Designing a minibinder for an algal bis(5'-adenosyl)-triphosphatase

The target is a bis(5'-adenosyl)-triphosphatase from core chlorophytes, possibly a single domain of the full protein.

Target sequence: MIRTSAHPCTFNVASQDRSFGPWTVHGSEVFCESDLSYAFVNLKPVVPGHVLVSSKRVVPRFLDLSDEESTDLWRLAKRVAGVMEQHCGVSALTLVIQDGADAGQTVPHVHVHVLPRRKGDFEENDQVYDAIDAASQDQAAALRSHAEHHDKDVHVDAKTSEERVPRSAEDMAAEARKLRPLFG

Starting binder, 63 residues: MKPNYKESELTPEQLKEFDKEAYLIWYNFLKETPDESPEETKKKREREAEKEVQEAFERILNK

Predicted complex (target, then binder):
Amino acid sequence: MIRTSAHPCTFNVASQDRSFGPWTVHGSEVFCESDLSYAFVNLKPVVPGHVLVSSKRVVPRFLDLSDEESTDLWRLAKRVAGVMEQHCGVSALTLVIQDGADAGQTVPHVHVHVLPRRKGDFEENDQVYDAIDAASQDQAAALRSHAEHHDKDVHVDAKTSEERVPRSAEDMAAEARKLRPLFG
Amino acid sequence: MKPNYKESELTPEQLKEFDKEAYLIWYNFLKETPDESPEETKKKREREAEKEVQEAFERILNK
């Protein structure tokens, strides 16, 4: 008797778009999922390998997740973090949820930031949190602009400031393609 | 009614204020519009939220 060990879900992870707050994450940006969560590449990474893990259900606050959802979220975040540590060749990680506007949440949907950390990546270690805040603000602005226009003219507006320029969809898809096999 | 604003018109200080107001508008939209809501209801409320965001932008720009 031959048992198939193929996981069609891994092959299909890129075929379905996901919700991120009121906005959409394209399936090509998703590289891993669990029963209740998914992992995707970052529009504005703060360090190489800065990725996100979000609940599938659109829930703004961590405290409003069910126990099953919160457990699943952190299990996937831990799995993702382990792979990213090896993939990026680092030996340290920052994992953080900004839960609520006063904590710096800019997209109203629970997500874990996973950052591979390297000696000297910031002059002072606490500067990483300021960088996450700034990148989160830029991400939210980019998402509002895409929903607002529904076209590719966002690239034209991206020349107002380098710090406000998100990565292209092509760059994000390429990163997700490289990461996807690592979870297979 | 179409949203018609460009965030690049705001100063950094105005943009911080707009970011907070836009967050609250979308937070309330999500809280009041569960994922299982009828599609037409979700679309209607989304358009209403976009209008609120437009109005917040205009108010902040004109301060």

The target's site combines loop residues G21 and P22, the adjoining strand residue W23, a loop carrying V58 and P60, a stretch from G100 to P108, and the helical residues Q137, A141 and R144. The binder lays its first helix across this surface. Every structure and binding outcome here is computed, and none has been measured. Mutations are always in the binder, and each candidate is built from and compared with the current lead, initially the starting design.

1. What does Y23->D do to predicted affinity for the target? It reduces it sharply. In the first helix, binder Y23 packs against target A101, Q105, T106 and P108 and hydrogen bonds to Q105. With aspartate, no reliable pose emerges. A short, charged side chain probably cannot replace the ring's broad contact and is costly to bury. The starting design remains the lead.

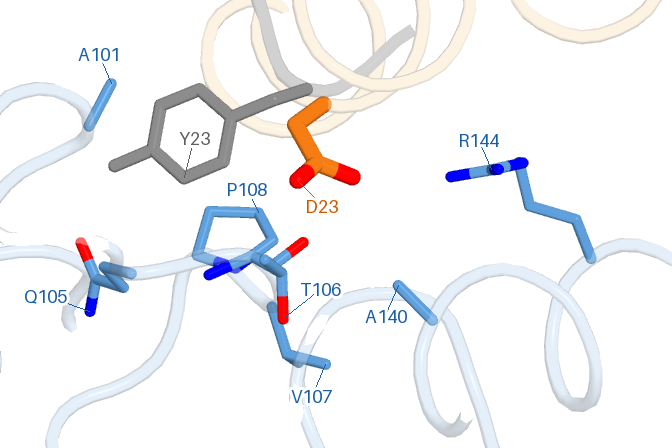
Y23->D is overlaid on the earlier pose near target A101, Q105, T106 and P108, with the old side chain gray, the new one orange and target residues blue. The close-ups each come from a single predicted structure, whose polar contacts are dashed; some don't hold up in repeat predictions, and the text doesn't count them.

2. What is the impact of Y23->F on modelled binding strength? It decreases. Phenylalanine keeps all of tyrosine's packing partners and adds target V107, but lacks the hydroxyl and loses the hydrogen bond to Q105. Nearby, binder W26 gains contact with target P108 as binder Y27 loses it, and binder D19 gains a hydrogen bond to target Q137. Since the ring's packing survives, the hydroxyl appears to matter in its own right. Tyrosine stays.

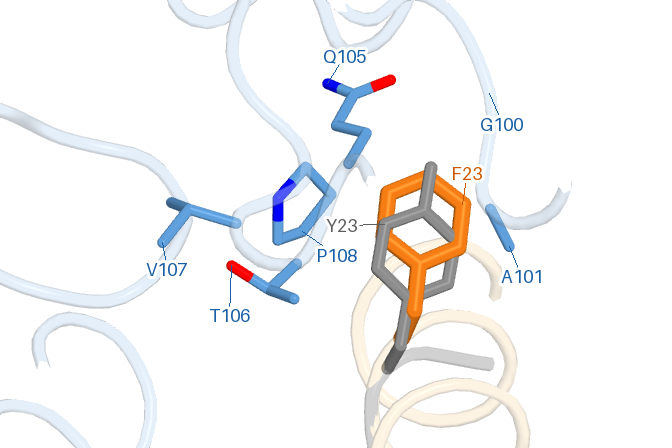
Y23->F is shown with target A101, Q105, T106, V107 and P108.

3. How would you characterise the effect of P3->W with Y23->R on the predicted bound state? It is strongly destabilised. Binder P3, in the opening loop, has no steady target contact to lose, whereas Y23 has several. The candidate has no dependable pose, so its new contacts cannot be read. Replacing a flat ring with a flexible, charged arginine is the likelier cause, although the two mutations are not separated. Neither is kept.

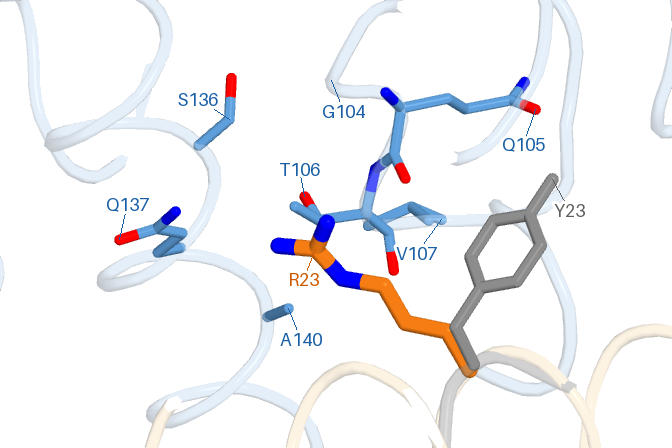
Y23->R is overlaid on the earlier pose near target Q105, T106, V107 and Q137.

4. What happens to predicted affinity with Y23->V and W26->F? It falls steeply. Binder W26 lies about one helical turn from Y23 and rests on target P22 and W23. Both mutations shrink an aromatic contact, and again the pose cannot be placed with confidence. Too little packing surface may remain, but this says little about phenylalanine at 26 on its own. The lead is unchanged.

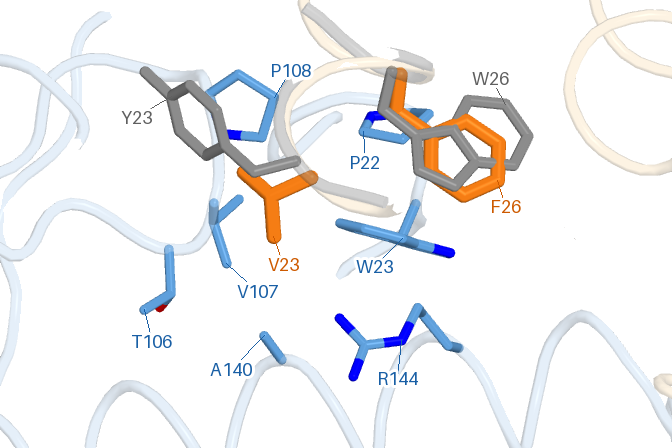
Y23->V and W26->F are overlaid on the earlier pose near target P22, W23, T106 and P108.

5. How does L30->V affect computed binding strength? It increases. Binder L30, farther along the first helix, touches target G21, P22, V58 and P108. Valine gives up P22 and picks up P60, while binder D35 begins to pack on V58. A shorter nonpolar side chain may let this end of the helix and the following loop settle closer to the target. This candidate becomes the current lead.

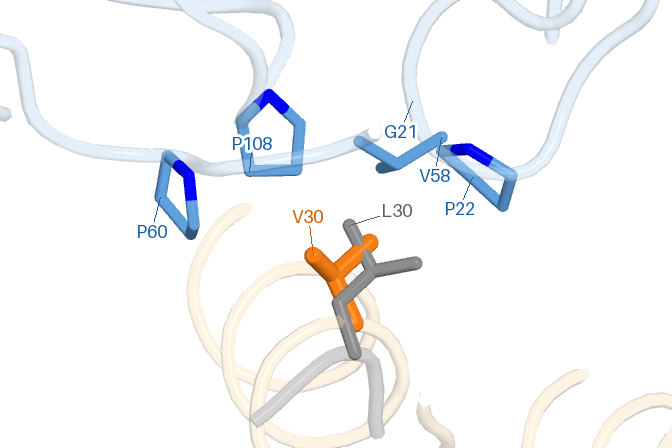
L30->V is shown with target G21, P22, V58, P60 and P108.

6. How does the modelled bound state respond to Y27->L with E46->K? It is stabilised. Leucine at binder position 27 preserves tyrosine's packing on target P60 and P108, so these prolines seem content with an aliphatic partner. In the second helix, binder E46 only grazes target P22, whereas lysine hydrogen bonds to its backbone. Lysine can donate to a carbonyl oxygen, which a charged glutamate cannot. Binder P3 also gains contact with target S145. The new bond is a plausible contributor, but the credit belongs to the pair, and both enter the lead.

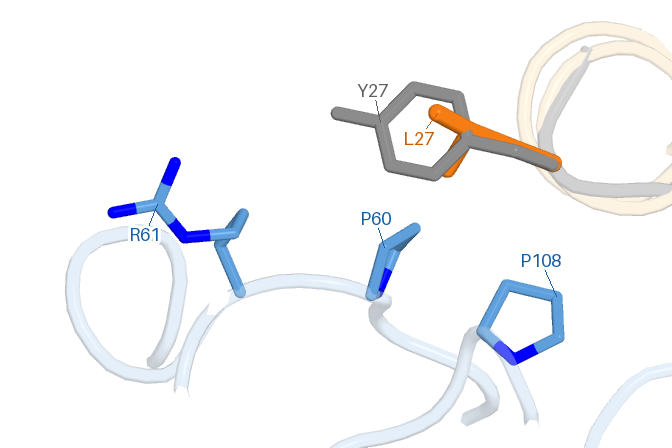
Y27->L is shown with target P60, R61 and P108.

7. What does D35->N do to expected affinity? It leaves it about the same. In the current lead, the binder's loop residue D35 packs on target V58 and hydrogen bonds to its backbone. Asparagine, similar in shape but neutral, keeps both interactions and also touches target R57. The negative charge therefore looks dispensable. With no clear gain, the lead retains D35.

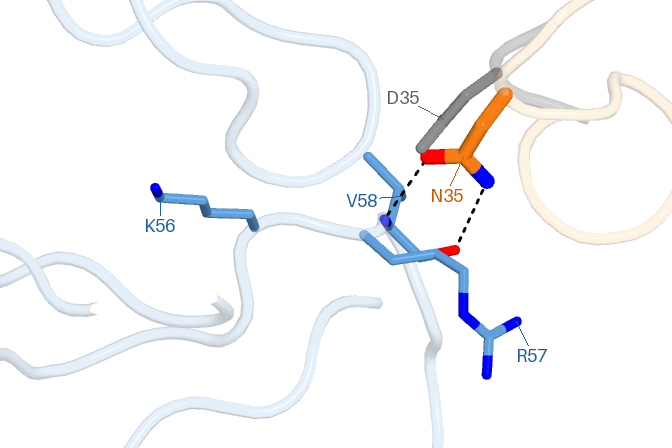
D35->N is shown with target K56, R57 and V58.

8. What is the impact of M1->Y with D35->A on predicted binding strength? It decreases. Neither residue at binder position 1 contacts the target steadily. Alanine at 35 loses both the packing and the hydrogen bond with target V58, and binder P3 leaves target S145. Together with candidate 7, this suggests that position 35 benefits from a small polar side chain, though an effect of Y1 cannot be excluded. Both mutations are dropped.

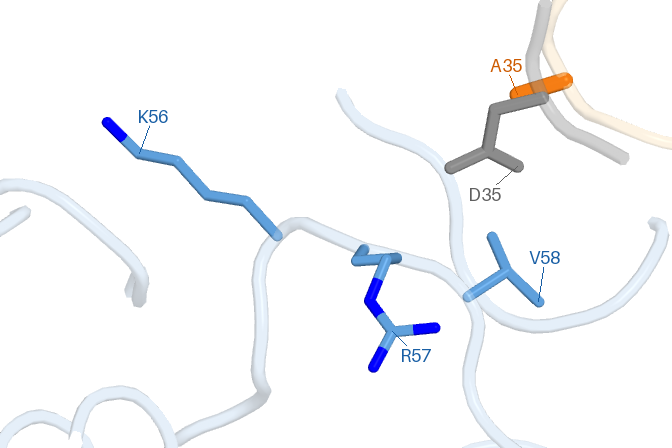
D35->A is shown with target K56, R57 and V58.

9. How would you describe the effect of E7->D with Y23->M on the computed bound state? It is greatly destabilised. The binder's loop residue E7 forms salt bridges with target R144 and R164, while the shorter aspartate reaches only R144. Methionine keeps tyrosine's packing partners and adds target V107, but loses the Q105 hydrogen bond. The pose shifts, breaking the contact of binder A22 with R144 and the hydrogen bond of binder D35 to target V58. New contacts, binder F18 on R144 and a salt bridge from binder K20 to target D102, evidently do not compensate. Either mutation could be responsible, and neither is kept.

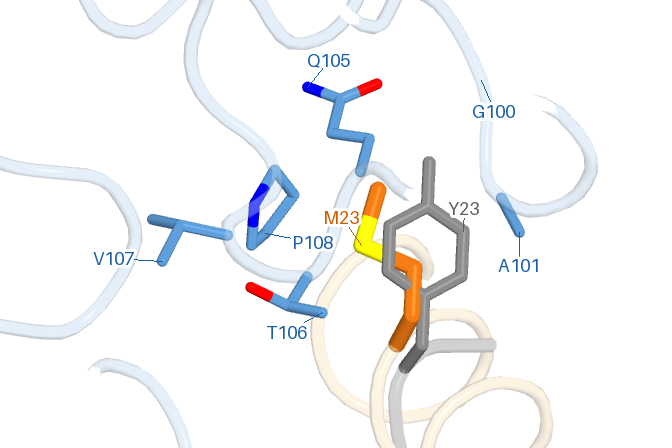
Y23->M is shown with target A101, Q105, T106, V107 and P108.

10. What does A22->E do to predicted affinity? It reduces it. Binder A22, in the first helix, packs against target R144. Glutamate forms a salt bridge with that arginine, and binder Y5 gains a hydrogen bond to it. However, binder D19 loses its own R144 salt bridge and its contact with target Q137, and binder P3 leaves target S145. The larger side chain seems to displace an existing partner, so the new bridge comes at a price. Alanine stays.

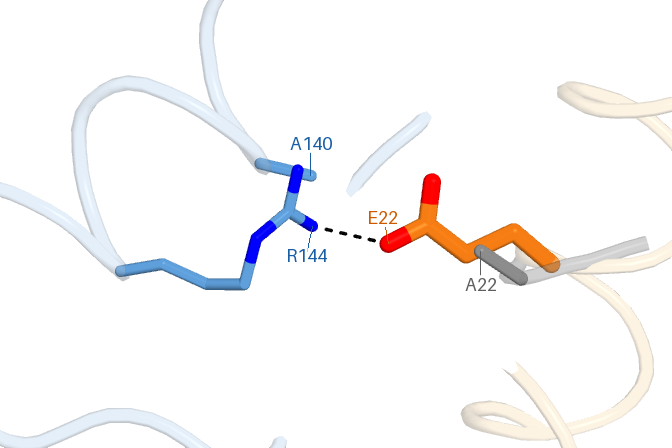
A22->E is shown with target A140 and R144.

11. How do L27->Y and N28->K affect modelled binding strength? It is essentially unaffected. The restored tyrosine packs on target P60 and P108 just as leucine does, and neither residue at binder position 28 makes steady target contact. Binder K31 gains packing on P60 and a salt bridge with target D64, without a net benefit. Position 27 appears to accept either side chain, which hints, without proving it, that K46 matters more in candidate 6. The lead keeps L27 and N28.

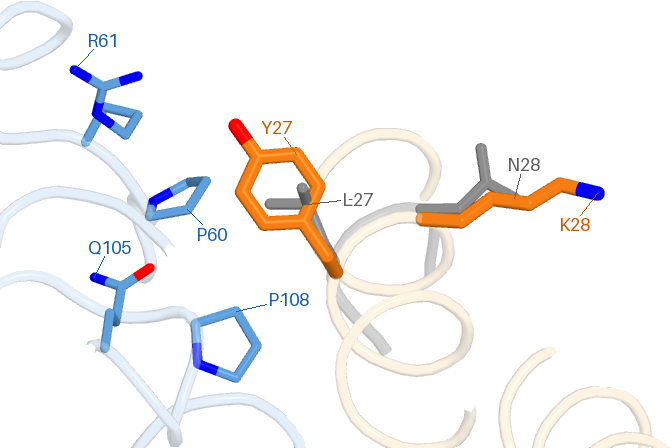
L27->Y and N28->K are shown with target P60, R61, Q105 and P108.

12. How does the predicted bound state fare with V30->H and K46->A? It is severely destabilised. Histidine trades valine's contact with target P60 for one with P22, returning to the pattern of leucine. Alanine at 46 loses the hydrogen bond to the P22 backbone, and binder F29 no longer packs on that proline. A bulkier, more polar residue at 30 and the missing lysine could both contribute, in unknown shares. The lead stands.

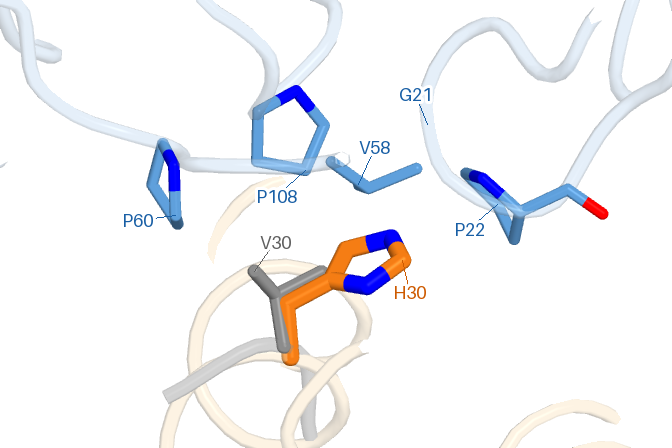
V30->H is shown with target G21, P22, V58, P60 and P108.

13. What does V30->L do to computed affinity? It lowers it. Leucine again touches target P22 in place of P60. Binder D35 loses its packing and hydrogen bond with target V58, and binder D19 loses contact with target Q137. This reversal agrees with candidate 5, now with L27 and K46 present, and supports the idea that a compact residue at 30 lets the next loop reach V58. Valine stays.

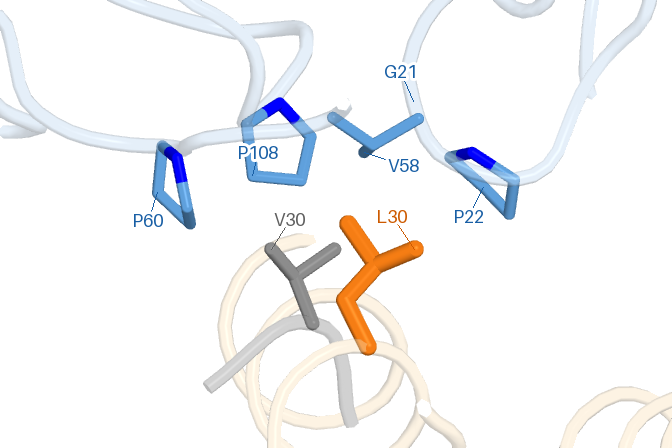
V30->L is shown with target G21, P22, V58, P60 and P108.

14. What is the impact of D19->N with Y23->T on expected binding strength? It decreases. In the first helix, asparagine replaces binder D19's salt bridge to target R144 with a hydrogen bond and loses contact with target Q137. Threonine retains only target T106 among tyrosine's partners and loses the Q105 hydrogen bond. Either loss could account for the decline, but the contacts do not explain why it is milder than with methionine in candidate 9. Neither mutation is carried forward.

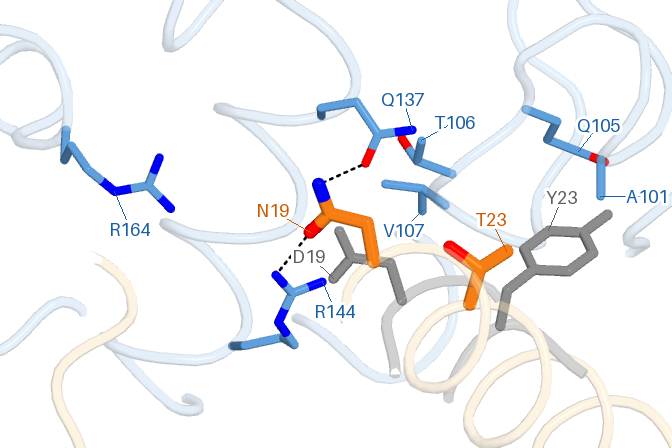
Y23->T and D19->N are shown with target Q105, T106, Q137 and R144.

15. How would you characterise the effect of A22->R on the modelled bound state? It is strongly destabilised. Arginine abandons alanine's packing on target R144, instead hydrogen bonding to the backbone of target Q137 and forming a salt bridge with target D138. The pose shifts, binder E7 and D19 both lose their R144 salt bridges, and E7 ends up near the like-charged D138. Since both charges fare badly at position 22, bulk is probably the shared problem, perhaps worsened here by repulsion from R144. The lead keeps A22.

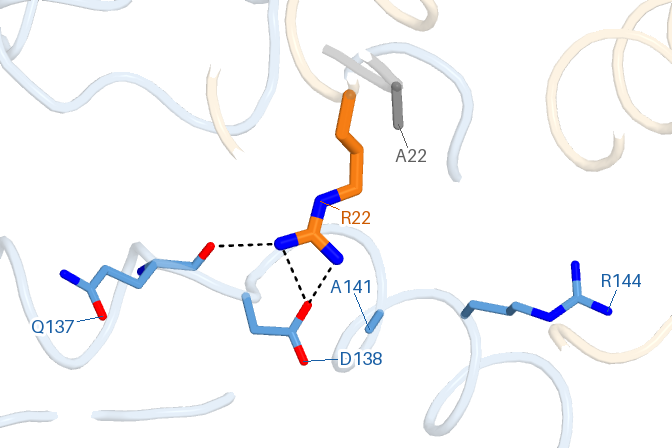
A22->R is shown with target Q137, D138, A141 and R144.

16. What do M1->G and L15->K do to predicted affinity? They raise it. Binder position 1 has no steady target contact before or after. In the first helix, binder L15 only brushes target R164, and its lysine replacement lies near target R144. Neighbouring positive charges would ordinarily be unfavourable, so the contacts do not explain the gain, and neither mutation can be credited alone. Both join the lead.

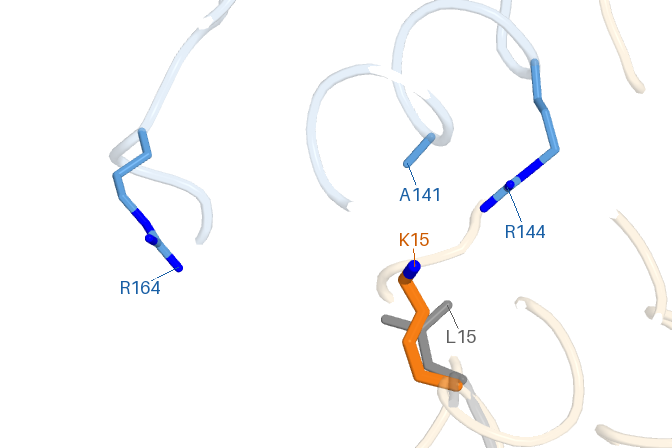
L15->K is shown with target A141, R144 and R164.

Candidate 16 is the best design overall, carrying M1->G, L15->K, Y27->L, L30->V and E46->K. It is predicted to bind far better than the starting design, with a confidently modelled interface.

Final binder: GKPNYKESELTPEQKKEFDKEAYLIWLNFVKETPDESPEETKKKRKREAEKEVQEAFERILNK

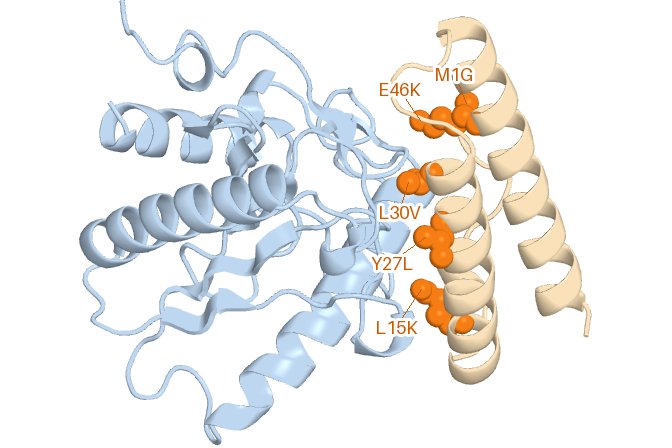
The final complex is shown with the target pale blue, the binder pale orange and side chains that differ from the start as orange spheres.

For this target, the predictions favor tyrosine at binder position 23, packing against target A101, Q105, T106 and P108 and hydrogen bonding to Q105. Every candidate that replaces it does worse. They also favor a nonpolar helix face on the target's prolines: binder W26 and F29 at target P22, leucine or tyrosine at 27 against P60 and P108, and a compact valine at 30. The evidence is firmest for valine, since W26 is never changed alone and F29 is never changed.

Around this core, the preferred arrangement has aspartate or asparagine at binder position 35 and, more tentatively, lysine at 46, bonding to the backbones of target V58 and P22 respectively. Target R144 appears best served by the acidic binder residues E7 and D19, with a small alanine at 22. The predictions argue against losing the tyrosine at 23, enlarging 22 or 30, removing the polar contacts at 35 and 46, and adding a salt bridge that displaces those already in place.